# Mutating a nanobody against a DUF1150 protein

The target was a DUF1150 domain-containing protein from Pseudomonadota: MLNDENTPRFDAEPIVYIRHLGADEVQDLVPANALEGIGRPEDLFIVSSADGQQLAIVEGRDAAFAAARLHDLTPVSVH

The starting nanobody, numbered sequentially rather than by an antibody scheme, was: QVQLQESGGGLEQAGDSLRLSCAASGLTSSDYTMGWFRQAPGKEREFVAYIYWSDGTTYYTNSVKGRFTISRDNAKNTVYLQMNSLKPEDTAVYYCARGPSALGGGPRIVWLYWGQGTQVTVSS

In silico complex, binder last:
């Protein structure tokens, strides 16, 4: 099957938006104990669905694109 | 408001089994991922296993496949890690975490909610 449908996740051909998180957003969204495992907190990206749901935060732009592709999502960079 | 509390850690001998529990509270959605990570002394924290809460799909790091099982109890909002055939290399602080609704526990995914950890020590 070209597209894998899972009940709790949107399915094939869904577009996700990948955006850099500014320093103020990191302070608001990322608890201090989660930051302990992050090498470059200035290099965090948020992955969002087309309807605005925040799906994940990923360290590194290339890693965010790769994670989306591995889950059959179509990543698009936004600003 | 999400709070995670691990329990069940202890001192075991190699070859023994141990079951860890993680009670979750403050959850407002059924569309998330729960997981276990571990950190041995002097090493970086590493992924162990995760489970999608909605459909129960599981993933494991290679070093624990066939020995560890992650499972869930929806009624108790609790995730478990059954650890069989323990090895001294499994010695670590084990952390429960809540992750994103999509993308799973892939590399570089930031998990936002963490428990305080429970120590597992395996003697040879």
């Amino acid at each position: 099957m070209l597209n894998d449908e899972n009940t709790p996740r949107f399915d094939a051909e869904p577009i996700v938006y990948i955006r850099h998180l500014g320093a103020d957003e990191v302070q608001d969204l990322v608890p201090a104990n989660a930051l302990e495992g992050i090498g470059r907190p200035e290099d965090l990206f948020i992955v969002s669905s087309a309807d605005g749901q925040q799906l994940a935060i990923v360290e590194g732009r290339d890693a965010a694109f790769a994670a989306a592709r591995l889950h059959d999502l179509t990543p698009v960079s936004v600003h | 408001q999400v709070q995670l509390q691990e329990s069940g850690g202890g001192l075991e001998q190699a070859g023994d089994s141990l079951r860890l529990s993680c009670a979750a509270s403050g959850l407002t959605s059924s569309d998330y991922t729960m997981g276990w990570f571990r950190q041995a002394p002097g090493k970086e924290r590493e992924f162990v296993a995760y489970i999608y809460w909605s459909d129960g799909t599981t993933y494991y790091t290679n070093s624990v496949k066939g020995r560890f099982t992650i499972s869930r109890d929806n009624a108790k909002n609790t995730v478990y890690l059954q650890m069989n055939s323990l090895k001294p290399e499994d010695t670590a602080v084990y952390y429960c975490a809540r992750g994103p609704s999509a993308l799973g526990g892939g590399p570089r995914i930031v998990w936002l909610y963490w428990g305080q950890g429970t120590q597992v020590t395996v003697s040879s």

All structures and binding outcomes here were computed predictions, and none was measured in an experiment.

## CDR3 along the target's strands

I109→V gave what was probably a better binder. In the nanobody's CDR3 loop, I109 had grazed target I57, V58 and A67, while the shorter valine brushed only I57 and V58. These faint contacts did not explain the gain. The mutant became the template, the best design so far and the base for further mutations.

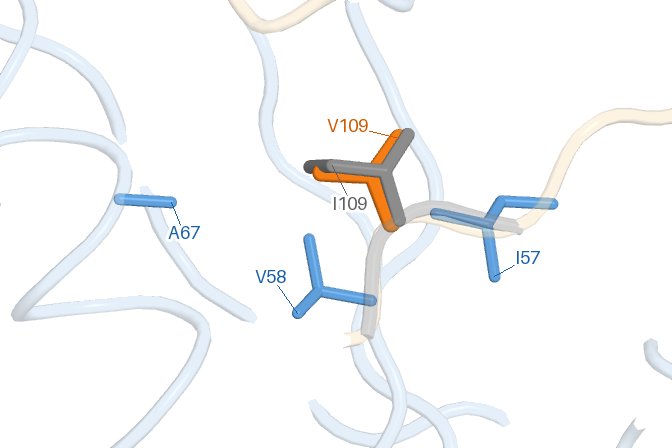
I109→V beside target I57, V58 and A67, with the old side chain gray, the new one orange and target residues blue. Throughout, dashed lines are the polar contacts of just the one model drawn; the text follows the consensus of the predictions, so the two can differ.

The A102→I + L103→F mutant was predicted to bind far more tightly than the template, and replaced it. Binder position 102 still rested against target L55. The phenylalanine kept leucine's contacts with target V47, A56, A67 and H71, and also reached V58, A68 and L73. Binder S101 gained a hydrogen bond to the backbone of target L55, while binder Y52 lost one to target H71. The aromatic ring plausibly filled this largely hydrophobic pocket better, but the two mutations shared the credit.

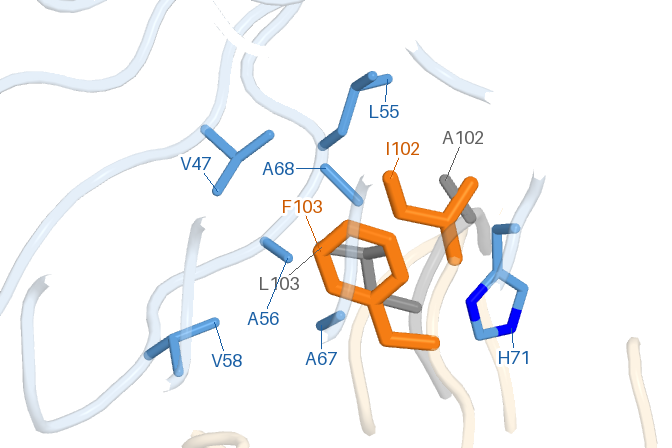
A102→I + L103→F among target V47, L55, A56, V58, A67, A68 and H71.

## The patch around target P31

With L112→V, binding was expected to be poorer. Binder L112, late in CDR3, had lain against target V30, P31 and I57, whereas valine kept only P31. It was probably too short to span this nonpolar patch.

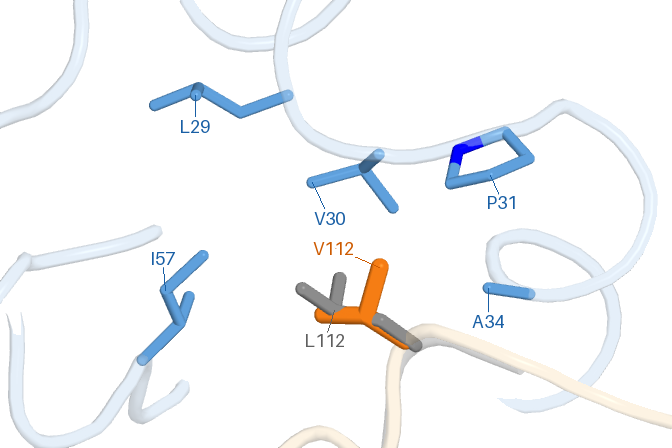
L112→V near target V30, P31 and I57.

Swapped into the template, Y113→P severely impaired predicted binding. Binder Y113 had leaned on target P31, and the mutant could not be placed reliably on the target. Proline removes the aromatic ring and restricts the backbone, and either effect could have been responsible.

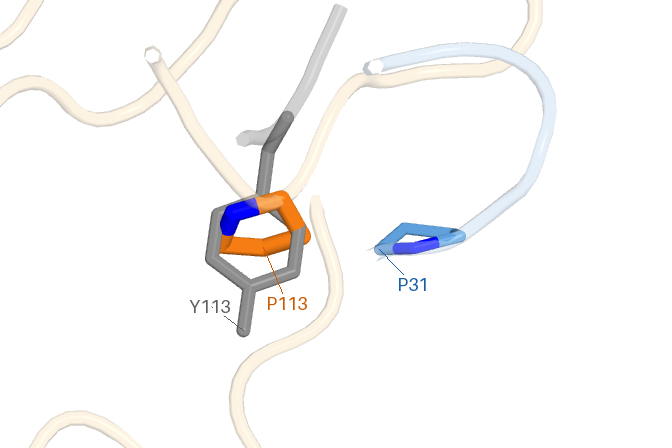
Y113→P next to target P31.

## The pocket and the contacts flanking it

For F103→S + L112→I, the computed verdict was a heavy loss. No dependable complex emerged to show what became of the contacts in the pocket or at the target's P31 patch. A small polar serine seemed ill-suited to replacing the ring, though its effect could not be separated from the isoleucine's.

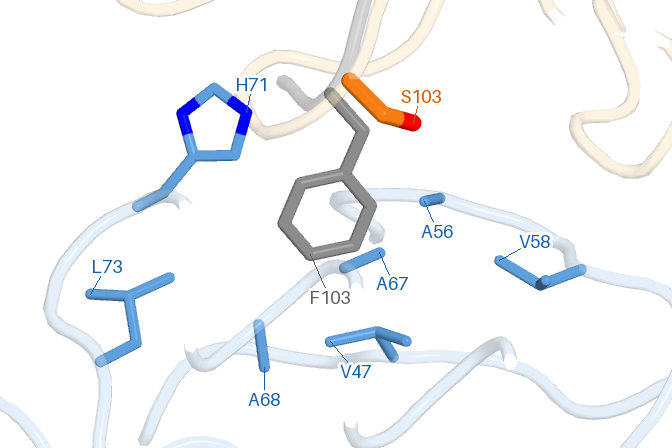
F103→S among target V47, A56, V58, A67, A68, H71 and L73.

P100→T probably made a much worse binder. Threonine kept this CDR3 proline's contact with target A56 and added a hydrogen bond to the backbone of target L55. The backbone of binder I102 also bonded to target H71, but binder F103 lost touch with target V58. Proline's rigidity may have held the loop in a shape worth more than the new hydrogen bonds.

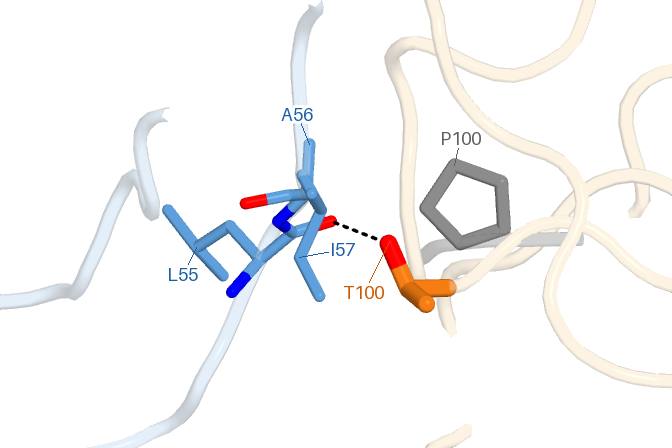
P100→T beside target L55, A56 and I57.

The F103→P mutant was predicted to bind far less tightly than the template. Of the whole pocket lining, proline met only target H71, to which its backbone also hydrogen-bonded. Binder I102 picked up target A56, and binder S101 traded its hydrogen bond to target L55 for simple packing. These adjustments apparently could not replace the ring.

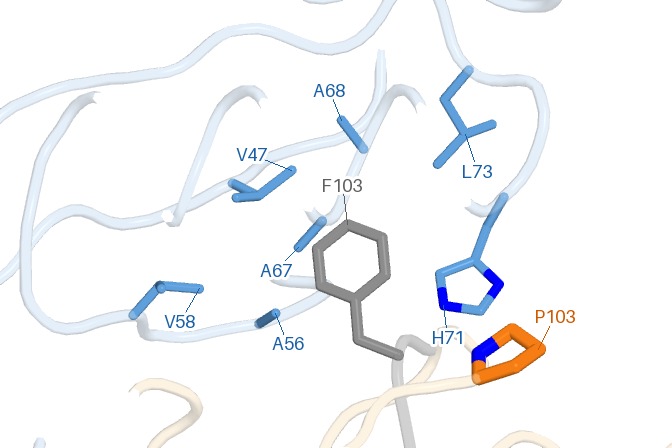
F103→P at the pocket that includes target V47, A56, A67 and H71.

With R108→Q + L112→Y, binding was likely to be much poorer. Glutamine preserved the CDR3 arginine's backbone hydrogen bond with target E59 and its contacts with E59 and A63. Tyrosine held on to target I57 and hydrogen-bonded to target Q54, but gave up V30 and P31. In the binder's framework, R45 gained a salt bridge to target E36 and W114 met target N33. Leaving the nonpolar patch may have outweighed these additions, although neither mutation was tried alone.

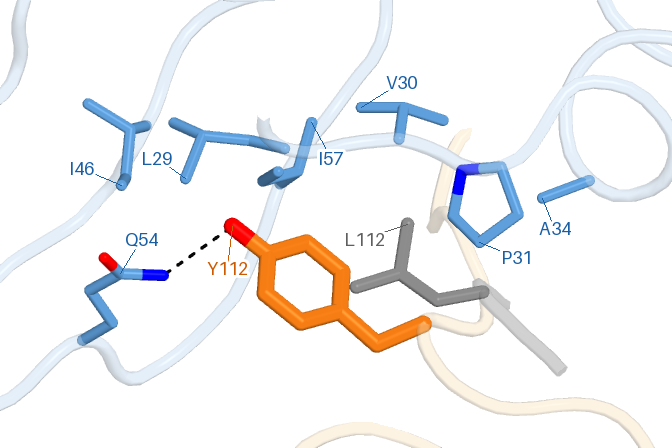
L112→Y with target V30, P31, Q54 and I57.

Introduced into the template, F103→L + V110→I sharply weakened modelled binding. Leucine no longer reached target V58, A68 or L73. Isoleucine retained the CDR3 valine's contacts with target I38, I57 and V58 and its backbone bond to I57, and added target L44. Binder P107 also met target A67. An emptier pocket was a plausible cause, but the extra bulk at binder position 110 could also have hurt.

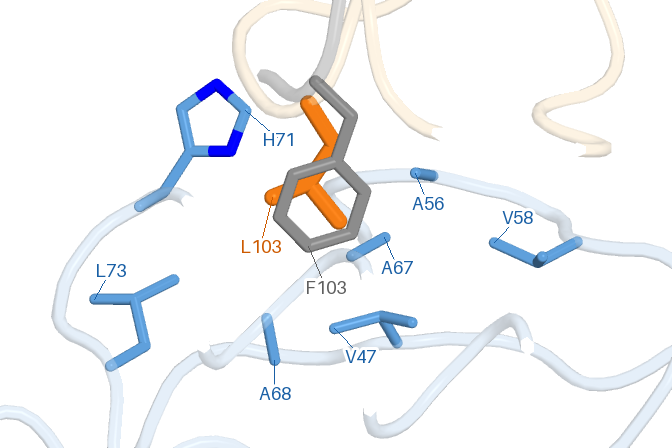
F103→L at the pocket that includes target V58, A68 and L73.

The predicted verdict on F103→G was a loss. Glycine offered only a backbone hydrogen bond to target H71, while binder I102 gained contacts with target V47 and A56 and binder Y52 regained its bond to H71. This partial compensation might explain why removing the side chain cost less than substituting proline.

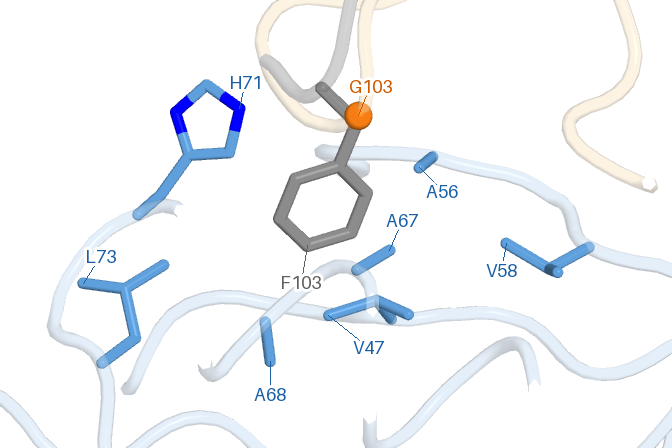
F103→G facing target V47, A56, A67 and H71.

## Along CDR3, on and off the target's surface

V109→A was probably a much worse binder. Alanine skimmed target I57 and V58 just as valine had, so the contacts offered no explanation. Valine favors extended backbones and may have supported the loop's shape, though its advantage over isoleucine suggested that size mattered too.

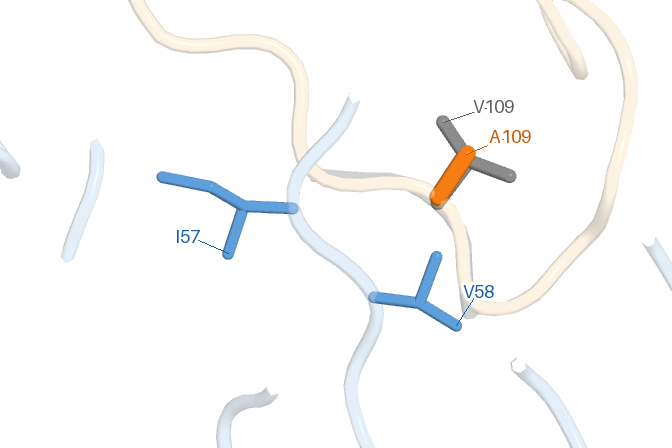
V109→A beside target I57 and V58.

The L112→D mutant was predicted to bind far more weakly than the template. Leucine's packing against target V30, P31 and I57 gave way to glancing contact with P31 and A34. A short, charged side chain was presumably a poor match for this greasy surface.

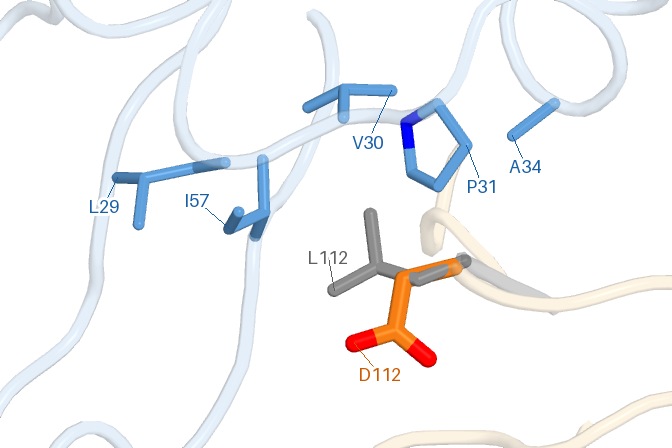
L112→D near target V30, P31, A34 and I57.

With G105→P, binding was expected to improve, and this mutant became the template. Neither residue made a lasting contact with the target, so any benefit was probably indirect. Replacing flexible glycine with proline may have stiffened CDR3 in a shape suited to binding.

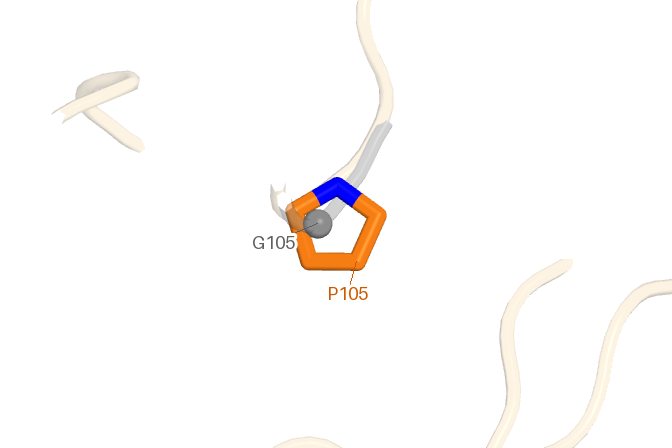
G105→P, with no target residue close enough to be drawn.

## Target I57, E59 and their surroundings

Placed in the new template, V110→E badly damaged predicted binding. Binder V110 had nestled against target I38 and I57 and shared a backbone hydrogen bond with I57. The mutant yielded no trustworthy bound arrangement, perhaps because burying a charge among those hydrophobic side chains was too costly.

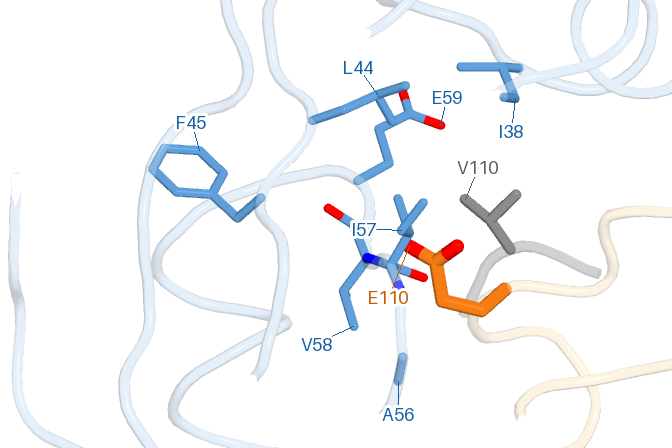
V110→E laid onto the earlier design's pose, near target I38, L44, I57 and V58.

For R108→G + L112→K, the computed verdict was neutral, and the template stayed. Glycine lost the packing against target E59 and A63 but kept the backbone bond to E59. Lysine lost target V30 and I57, kept P31 and hydrogen-bonded to the backbone of target L29. Its long carbon chain and polar tip may have made it a workable substitute for leucine, though the two mutations could have offset each other.

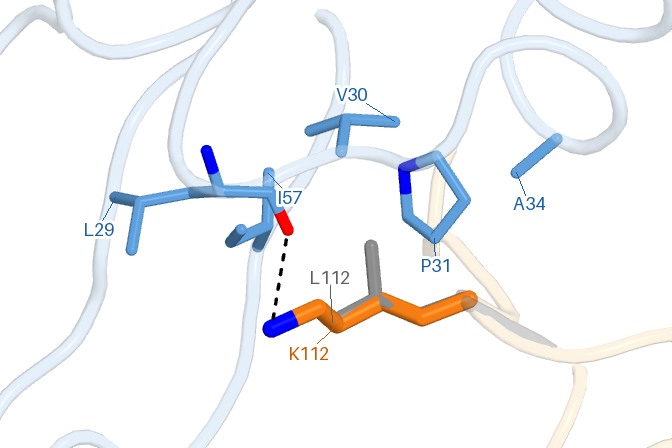
L112→K near target L29, V30, P31 and I57.

R108→K was probably a neutral change, and it was not kept. Lysine reproduced arginine's contacts with target E59 and A63, including the backbone bond. Together with the glycine mutant, this suggested that binder position 108 contributed mainly through its backbone.

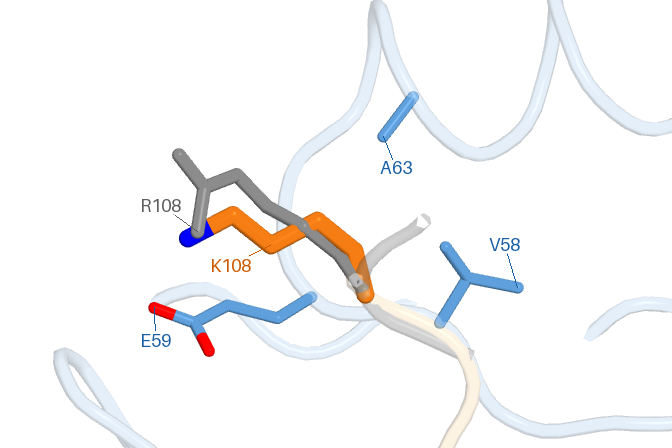
R108→K beside target V58, E59 and A63.

## The strand at target L55 and A56

The I102→R mutant was predicted to bind much less tightly than the template. Arginine still touched target L55, and the backbone of binder G104 gained a hydrogen bond to target H71. However, binder S101 lost its bond to the L55 backbone, and binder F103 lost target V58. The long, charged side chain seemed to unsettle its neighbors.

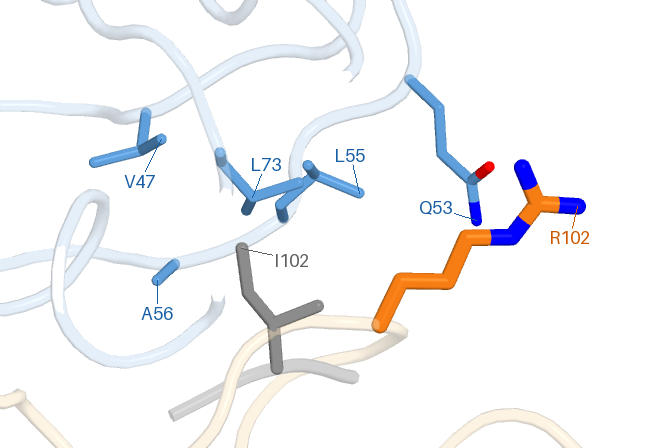
I102→R among target V47, Q53, L55, A56 and L73.

With I102→L, binding was likely to be far poorer. Leucine lay against target L55 as isoleucine had, leaving the drop unexplained by contacts. Isoleucine branches closer to the backbone than either leucine or arginine, and that shape may have braced the loop.

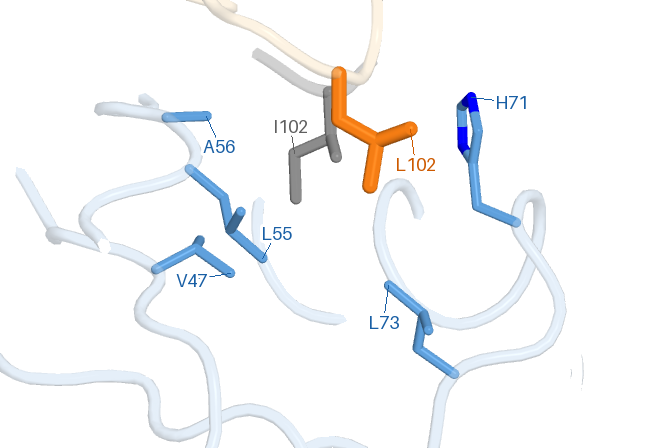
I102→L among target V47, L55, A56, H71 and L73.

Swapped into the template, P100→V greatly reduced predicted binding. Proline had sat against target A56, but the valine mutant settled into no convincing position on the target. As with threonine, the loss of proline's backbone constraint was a plausible cause.

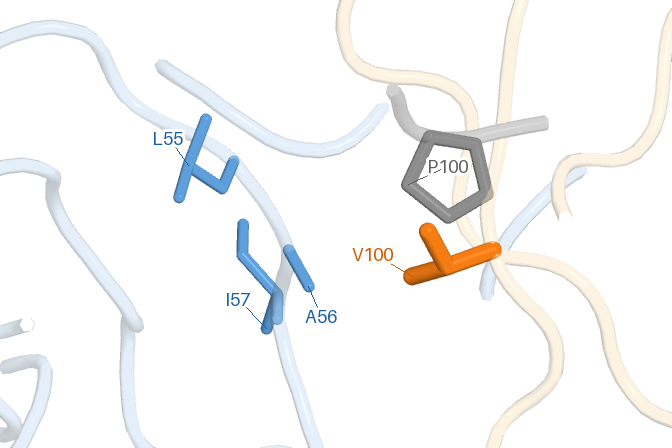
P100→V beside target L55, A56 and I57.

## The whole interface

The best design carried A102→I + L103→F + G105→P + I109→V. Its interface was modelled with confidence, and it was predicted to bind far better than the starting nanobody.

Its sequence was: QVQLQESGGGLEQAGDSLRLSCAASGLTSSDYTMGWFRQAPGKEREFVAYIYWSDGTTYYTNSVKGRFTISRDNAKNTVYLQMNSLKPEDTAVYYCARGPSIFGPGPRVVWLYWGQGTQVTVSS

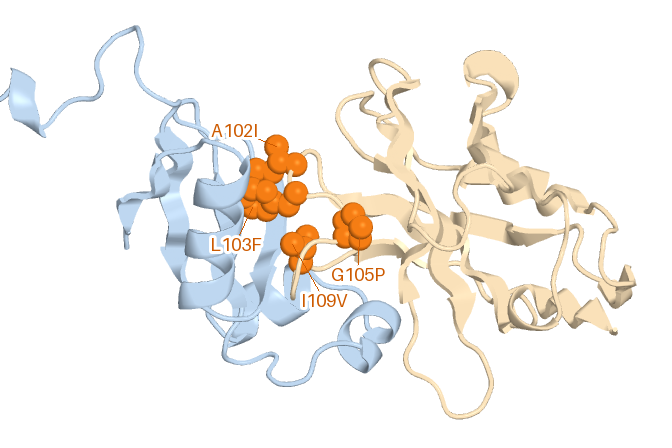
The final complex, with the target pale blue, the binder pale orange and the side chains that differ from the start as orange spheres.

The predictions favored a CDR3 that paired its backbone with the target's, through binder S101, R108 and V110 opposite target L55, E59 and I57, respectively. Hydrophobic side chains completed the fit. Binder F103 filled the pocket between the target's strands and helix, I102 covered target L55, and V110 met target I38 and I57. Binder L112, Y113 and W114 lay over the surface around target P31 and A34.

Loop shape appeared to matter as well, with the predictions preferring proline at binder positions 100 and 105, isoleucine at 102 and valine at 109. Position 108 tolerated lysine, and glycine when paired with lysine at 112. The predictions argued against giving up the ring at 103, placing acidic residues at 110 or 112, shortening 112 to valine, or putting proline at 113. New hydrogen bonds seldom made up for lost hydrophobic packing.